# Side-chain replacements in a nanobody against an Actinomycetota protein

## The starting design

The starting design was a 113-residue nanobody set against a helical face and neighboring strands of its target, a phosphomevalonate dehydratase small subunit-like domain-containing protein from Actinomycetota. All structures and binding changes described here were computational predictions, not experimental observations.

Target sequence: MTIDVRPLTPGTATGAPLRLDESLSFWGGFDATTGAIIDVHHPQRGETLTGRVLLMPAGRGSSSGSALLAEALRLGTAPAAIVLGRVDEIIALGAVVGEELYGVGCPVVSVEGELPSVGGFSAAVVRSDPDAGRGELELREG

Starting nanobody: QVQLQESGGGLVQPGGSLRLSCAASGTTRPILRMGWYRQAPGKERELVASITILGYTKYAESVEGRFTISRDNVKNTLYLQMNSLKPEDTAMYYCRDILYDSWGQGTQVTVSS

This is the structural model for those sequences.
């Protein structure tokens, strides 16, 4: 299954999809050293984001989330790509910082409508070219 | 929401220079990624250059070494310094807030002897 998405930060990445039911704050809800959701109130607490194609409605919370995403990119614990339910400049800035300071890309895209269901898919590919205005999310079976 | 206004276009001889400006209003925060695009008559709109809030730039191959994109985050203004202009650079030039796909109205650059 392939859908067009709004490209926010450039790159191409592949990973197993992880769809969050609620938004996550990278500052308070995520541990950059382990790659895990640590927010005790998050329904998916304990799941790891590392190397995943993360799907969530938006980021949550403070501007410090950009720094924590960039730190996760530096440490190698960040998602491979991020698919948002709406444009989120804090998440996009974190990805820009990660690429520009550490050479580690994290393509960030947003859908125009509802986030897709990921059940039945083992892999996701994100292709994002903001300058060209092209973005694609591909969900793959088996 | 963001309003973009280009200026600085005009008629110039081959080999000349122009500096384009794009003022952004309707926002209090710096724009994450901005770009200059151009469209010549009968051609598709193409990227000229883009720049992030951290200053990372990209250029079209046809303008690299001749054009310089820059920005002033205090004034929320994007610039394009165009040197060594060629007739092939003749186009309408547009400013874009890339994240939100917002466009200015354009400013004409004409390079002719």
């Amino acid at each position: 299954m392939t859908i067009d998405v709004r490209p926010l930060t450039p790159g191409t990445a592949t990973g197993a999809p992880l769809r969050l039911d609620e938004s996550l704050s990278f500052w308070g809800g995520f541990d950059a050293t382990t790659g895990a959701i640590i927010d005790v109130h998050h329904p998916q607490r304990g799941e790891t984001l590392t190397g995943r194609v993360l799907l969530m409605p938006a980021g949550r919370g403070s501007s410090s989330g950009s720094a924590l995403l960039a730190e996760a990119l530096r440490l190698g614990t960040a998602p491979a790509a991020i698919v948002l339910g709406r444009v989120d400049e804090i998440i996009a800035l974190g990805a820009v910082v990660g690429e520009e300071l550490y050479g580690v890309g994290c393509p960030v895209v947003s859908v125009e409508g509802e986030l897709p269901s990921v059940g039945g898919f083992s892999a996701a590919v994100v292709r994002s070219d903001p300058d060209a205005g092209r973005g694609e999310l591909e969900l793959r079976e088996g | 929401q963001v309003q973009l206004q280009e200026s600085g276009g005009g008629l110039v001889q081959p080999g000349g220079s122009l500096r384009l400006s794009c003022a952004a209003s309707g926002t209090t925060r710096p724009i994450l990624r901005m770009g200059w695009y151009r469209q010549a008559p009968g051609k598709e709109r193409e990227l000229v250059a883009s720049i992030t809030i951290l200053g990372y730039t990209k250029y079209a191959e046809s303008v690299e070494g001749r054009f310089t994109i820059s920005r002033d985050n205090v004034k929320n203004t994007l610039y394009l310094q165009m040197n060594s202009l060629k007739p092939e650079d003749t186009a309408m030039y547009y400013c874009r807030d890339i994240l939100y796909d917002s466009w200015g109205q354009g400013t004409q650059v004409t390079v002719s002897s």

Residues are numbered sequentially along each chain, without an antibody numbering scheme.

The binder's L32 and L54 covered a hydrophobic stretch of target helix comprising A92, L93, V96 and V97. At one end, target E89 met binder R29, L99 and Y100; at the other, target E100 met binder T52, L54 and Y56. Target D131 was surrounded by binder R33, Y37, L47, S50 and R96, while binder I98 rested on the adjacent P130. Each variant carried one replacement and was compared with the incumbent, the best design up to that point.

## Y100L

Y100L, in CDR3, was predicted to be harmful. The tyrosine had lain against target V87 and E89 and hydrogen-bonded to E89. Leucine cannot make that bond, a possible cause, but the variant could not be placed reliably on the target.

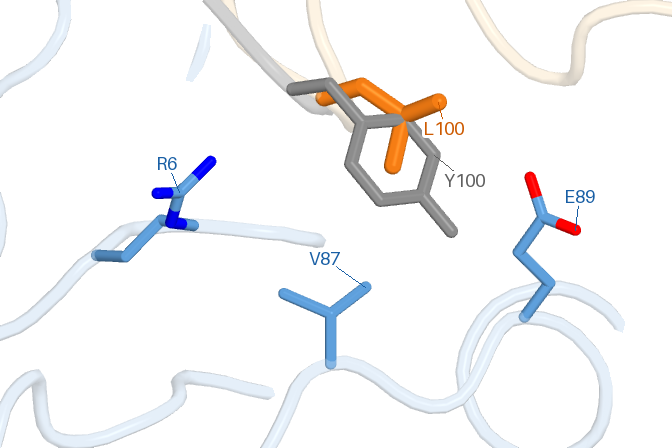
Y100L near target R6, V87 and E89, with the old side chain gray, the new one orange and target residues blue. Each close-up shows one of several predicted models, with close polar atoms joined by dashes; the text follows the consensus of the predictions, so the two can differ.

## Y100E

Computed binding went down sharply with Y100E. Its position on the target was also uncertain. Exchanging a hydrogen-bond donor for a negative charge beside target E89 may have added repulsion to the loss of the ring.

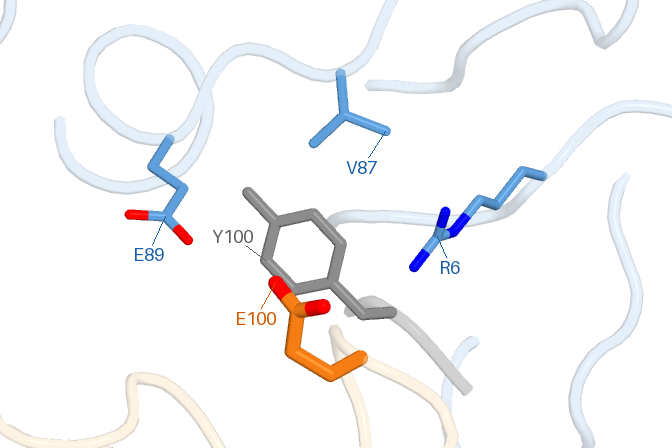
Y100E with target R6, V87 and E89.

## L32V

L32V, in CDR1, was computed to be favorable and became the incumbent. Leucine had packed against target A92, L93 and V96, whereas valine only grazed E89 and V96. Elsewhere, binder Y100 gained a backbone hydrogen bond to target R6, and binder L99 lost contact with V87. The shorter side chain may have let the nanobody settle differently.

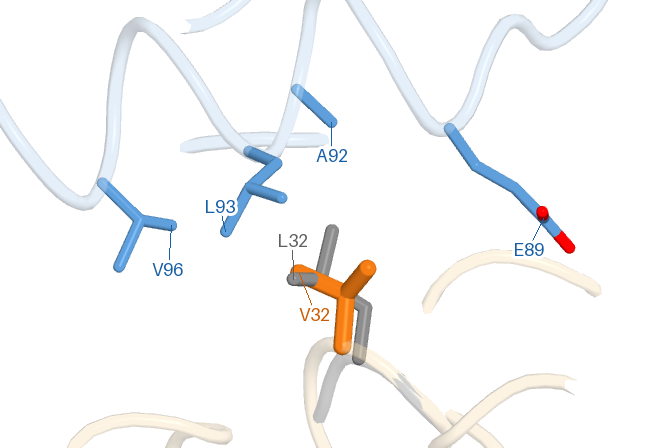
L32V beside target E89, A92, L93 and V96.

## L99I

L99I, in CDR3, was predicted to be harmless but offered no gain and was not kept. Leucine had contacted target L8, E89 and A92; isoleucine retained only L8. New packing between binder L54 and target L101 may have compensated.

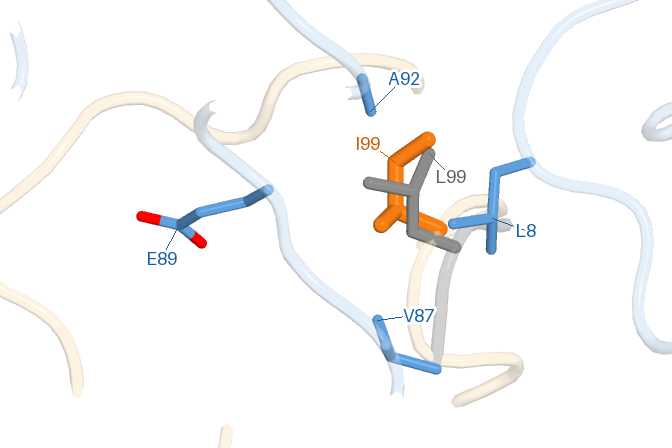
L99I among target L8, V87, E89 and A92.

## R29L

Predicted affinity was lower with R29L, in CDR1. Arginine had lain along target E89 and formed a salt bridge with it, while leucine scarcely reached it. Losing the charge pair was the likely cost.

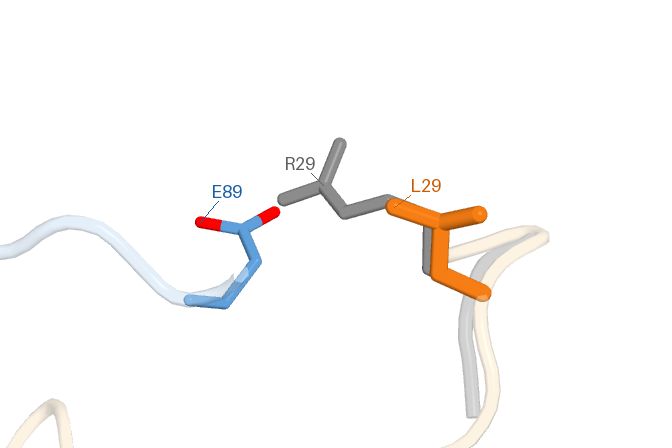
R29L next to target E89.

## Y100R

Y100R was expected to hurt binding. Arginine preserved the backbone hydrogen bond to target R6 and formed a salt bridge with E89, but gave up the packing against V87. Binder R29 also lost its own bridge to E89, suggesting that the new charge merely displaced an existing partner.

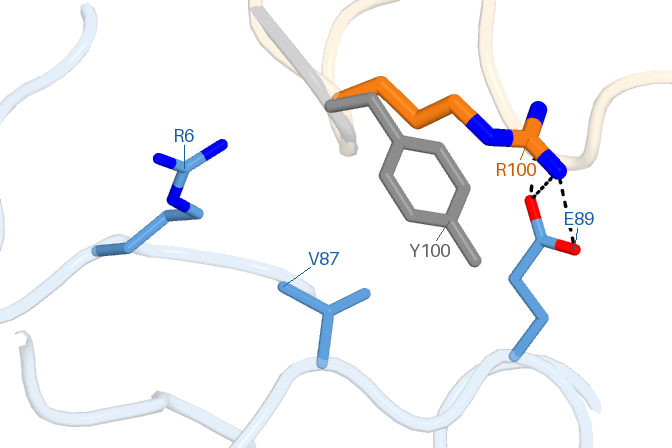
Y100R with target R6, V87 and E89.

## I98V

Computed binding went up with I98V, in CDR3, and it was carried forward alongside L32V. Both side chains rested on target P130. Valine is one carbon smaller, but the contacts did not explain the gain.

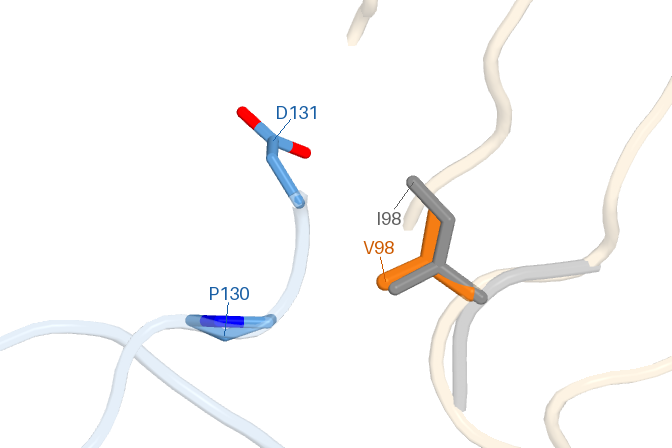
I98V beside target P130 and D131.

## L54I

L54I, in CDR2, was computed to be unfavorable. Isoleucine touched target V96, V97 and E100 just as leucine had, but binder T52 no longer packed against E100. Branching closer to the backbone may have disturbed the loop's fit.

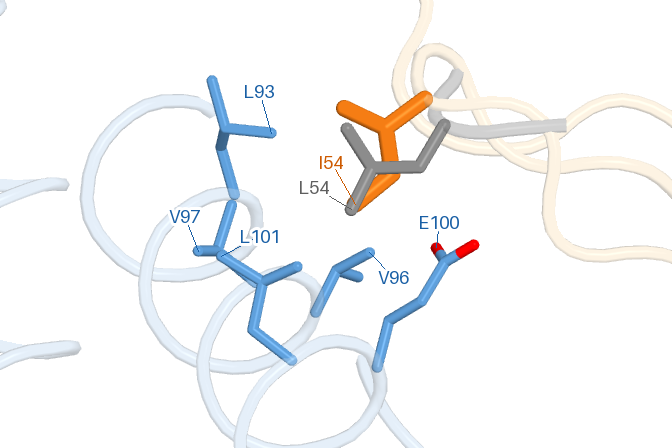
L54I among target L93, V96, V97, E100 and L101.

## D101M

The binder replacement D101M, in CDR3, was predicted to be very harmful. Both side chains only brushed target R6, yet the backbone hydrogen bond from binder Y100 to R6 disappeared. Aspartate may have supported the loop's shape or attracted the arginine from a distance.

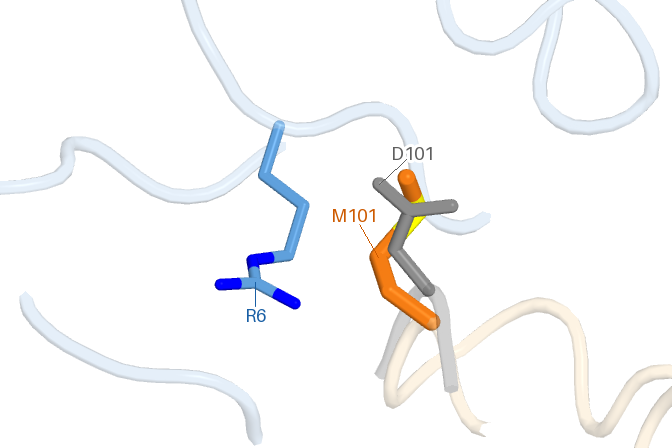
D101M near target R6.

## Y56A

Predicted affinity was much higher with Y56A, in CDR2, which joined L32V and I98V in the incumbent. Alanine packed against target E100, as tyrosine had. The ring may have crowded this edge of the interface, though the contacts alone did not account for so large a gain.

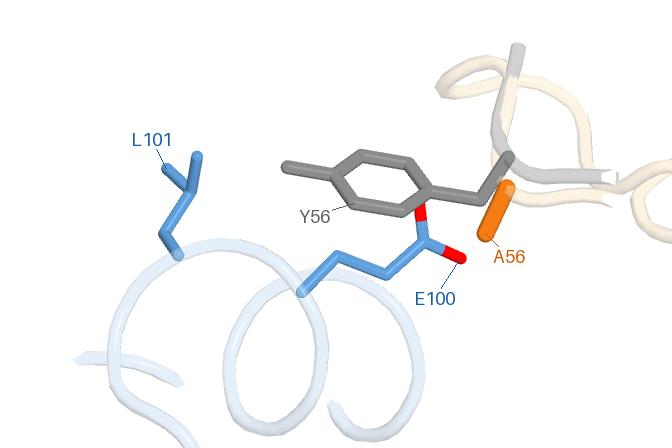
Y56A beside target E100 and L101.

## T52I

T52I, in CDR2, was computed to be strongly unfavorable. Isoleucine still lay against target V96 and E100 but lacked the hydroxyl that had hydrogen-bonded to E100, and binder A56 lost contact with that glutamate. Both the missing bond and the added bulk probably mattered.

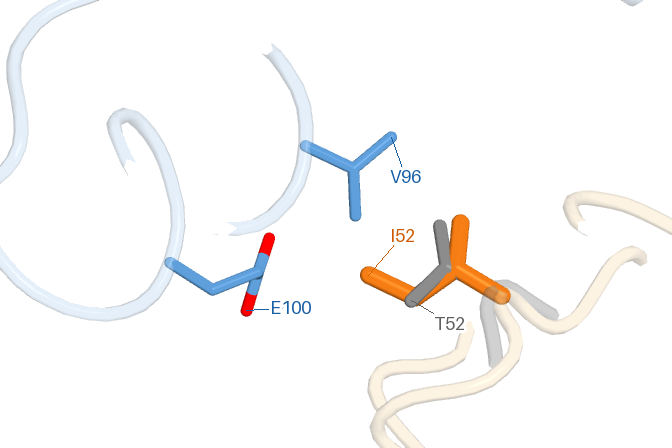
T52I with target V96 and E100.

## S50N

S50N, also in CDR2, was expected to hurt considerably. Asparagine hydrogen-bonded to target D131 as serine had, but the salt bridge from binder R33 to D131 was lost. The larger amide apparently upset the close arrangement of partners around that aspartate.

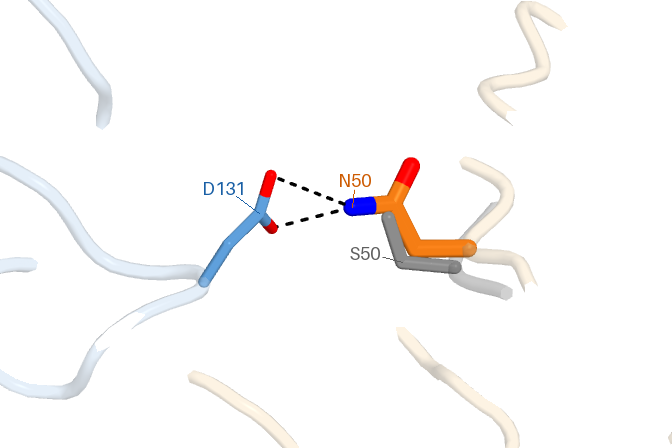
S50N next to target D131.

## P30Y

Computed binding was essentially unchanged by P30Y, in CDR1, so proline stayed. It had only skimmed target E89, whereas tyrosine packed against I90 and L93. The added hydrophobic contact brought no predicted benefit, for reasons that remained unclear.

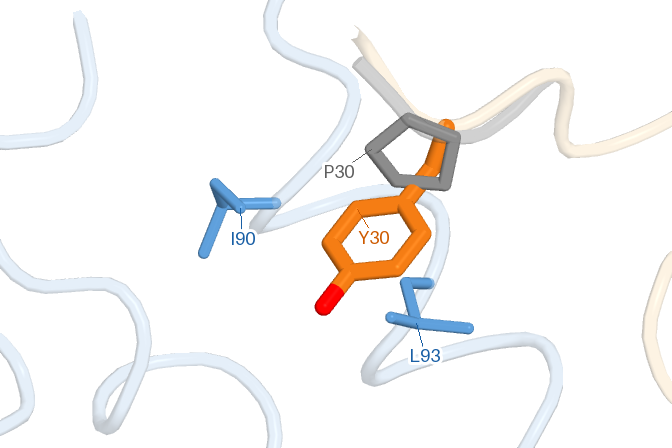
P30Y beside target I90 and L93.

## T52S

T52S was predicted to be harmless, and the incumbent stood. Serine kept the hydrogen bond to target E100 without threonine's packing against V96 and E100. A salt bridge that the incumbent made from binder K58 to target D131 also disappeared. Set beside T52I, this suggested that the hydroxyl mattered more than the packing.

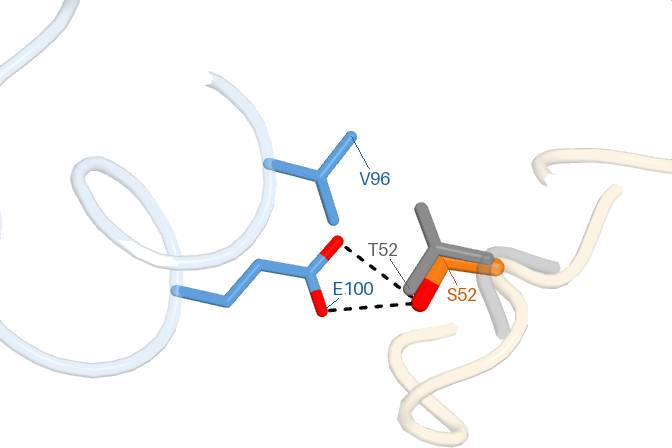
T52S with target V96 and E100.

## L99R

Predicted affinity was far lower with L99R. Leucine had nestled among target L8, E89 and A92, but no dependable binding arrangement emerged for the variant. A long, charged side chain probably suited this partly hydrophobic site poorly, despite the nearby glutamate.

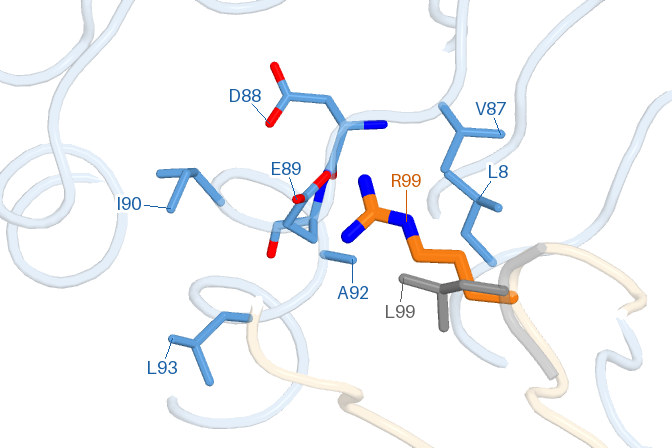
L99R laid onto the incumbent's pose, near target L8, V87, E89, A92 and L93.

## V98A

V98A left predicted affinity about level, and valine was retained. Alanine made only glancing contact with target P7 and P130, where valine had packed on P130. Binder R33 gained packing against target P10 and P130, perhaps making up the difference.

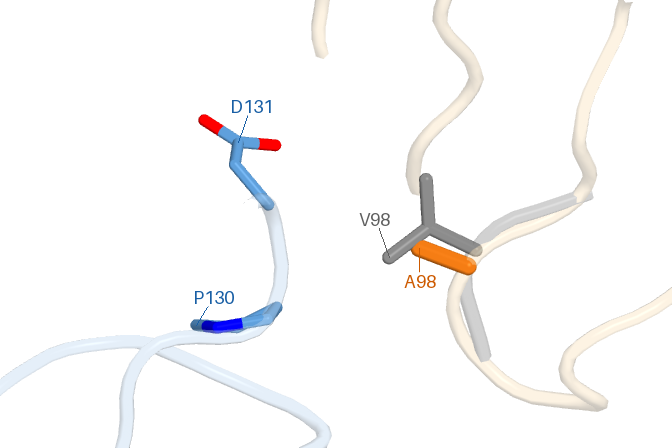
V98A beside target P130 and D131.

## T52H

Computed binding went down with T52H. Histidine maintained the packing against target V96 and E100 and the hydrogen bond to E100, but binder A56 lost contact with E100, as it had with T52I. Hydrogen bonding seemed insufficient if the side chain was bulky.

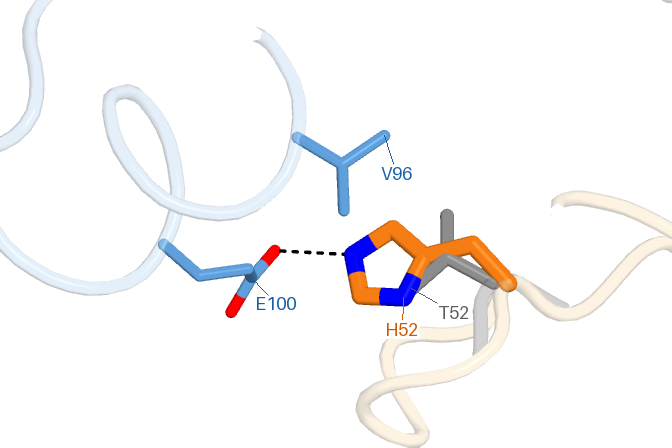
T52H with target V96 and E100.

## L99F

L99F was predicted to be very harmful. Phenylalanine retained leucine's contacts with target L8 and A92 but lost E89. Isoleucine had lost that contact without penalty, so the ring's size or shape was the likelier problem.

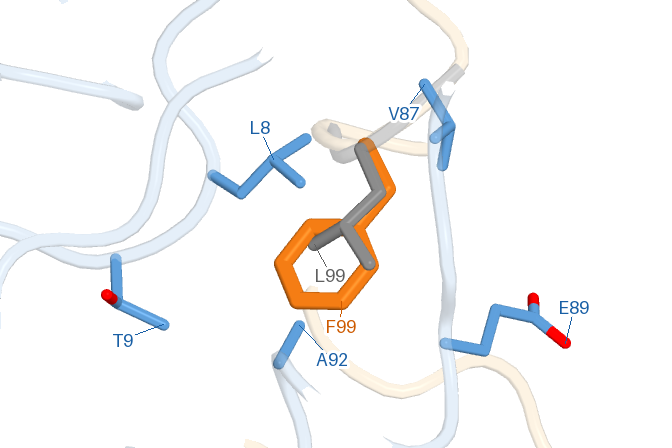
L99F among target L8, T9, V87, E89 and A92.

## L32V, I98V and Y56A together

The best design combined L32V, I98V and Y56A. Its predicted affinity was far higher than that of the starting design, and its interface was modelled with confidence.

Final nanobody: QVQLQESGGGLVQPGGSLRLSCAASGTTRPIVRMGWYRQAPGKERELVASITILGATKYAESVEGRFTISRDNVKNTLYLQMNSLKPEDTAMYYCRDVLYDSWGQGTQVTVSS

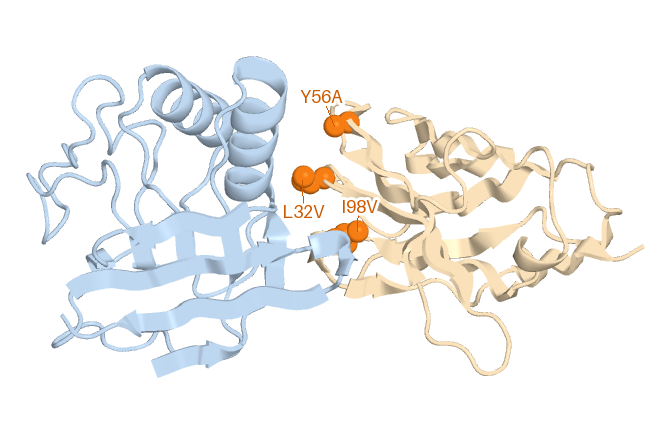
The whole final complex, with the target pale blue, the binder pale orange and the side chains changed by L32V, Y56A and I98V as orange spheres.

The predictions favored a binder that gave the target's acidic residues well-fitted polar partners. Target E89 was best served by arginine at binder position 29 and tyrosine at 100, whose ring also covered target V87. Target E100 called for a small hydroxyl-bearing residue, threonine or serine, at binder position 52. Target D131 paired with binder S50, R33 and K58, while binder Y37 and R96 hydrogen-bonded to its backbone; of these, only S50 was varied. Aspartate at binder position 101 was strongly preferred to methionine despite little direct contact.

For packing, the predictions favored modest aliphatic side chains on the binder: valine at 32, which ended up against target L93, leucine at 54, alanine at 56, valine or alanine at 98, and leucine or isoleucine at 99. Every retained replacement made a side chain smaller, with the largest gain at 56. The predictions argued against added bulk at 50 or 52, isoleucine at 54, arginine or phenylalanine at 99, a negative charge at 100, and replacements that cost binder R29 or R33 its salt bridge.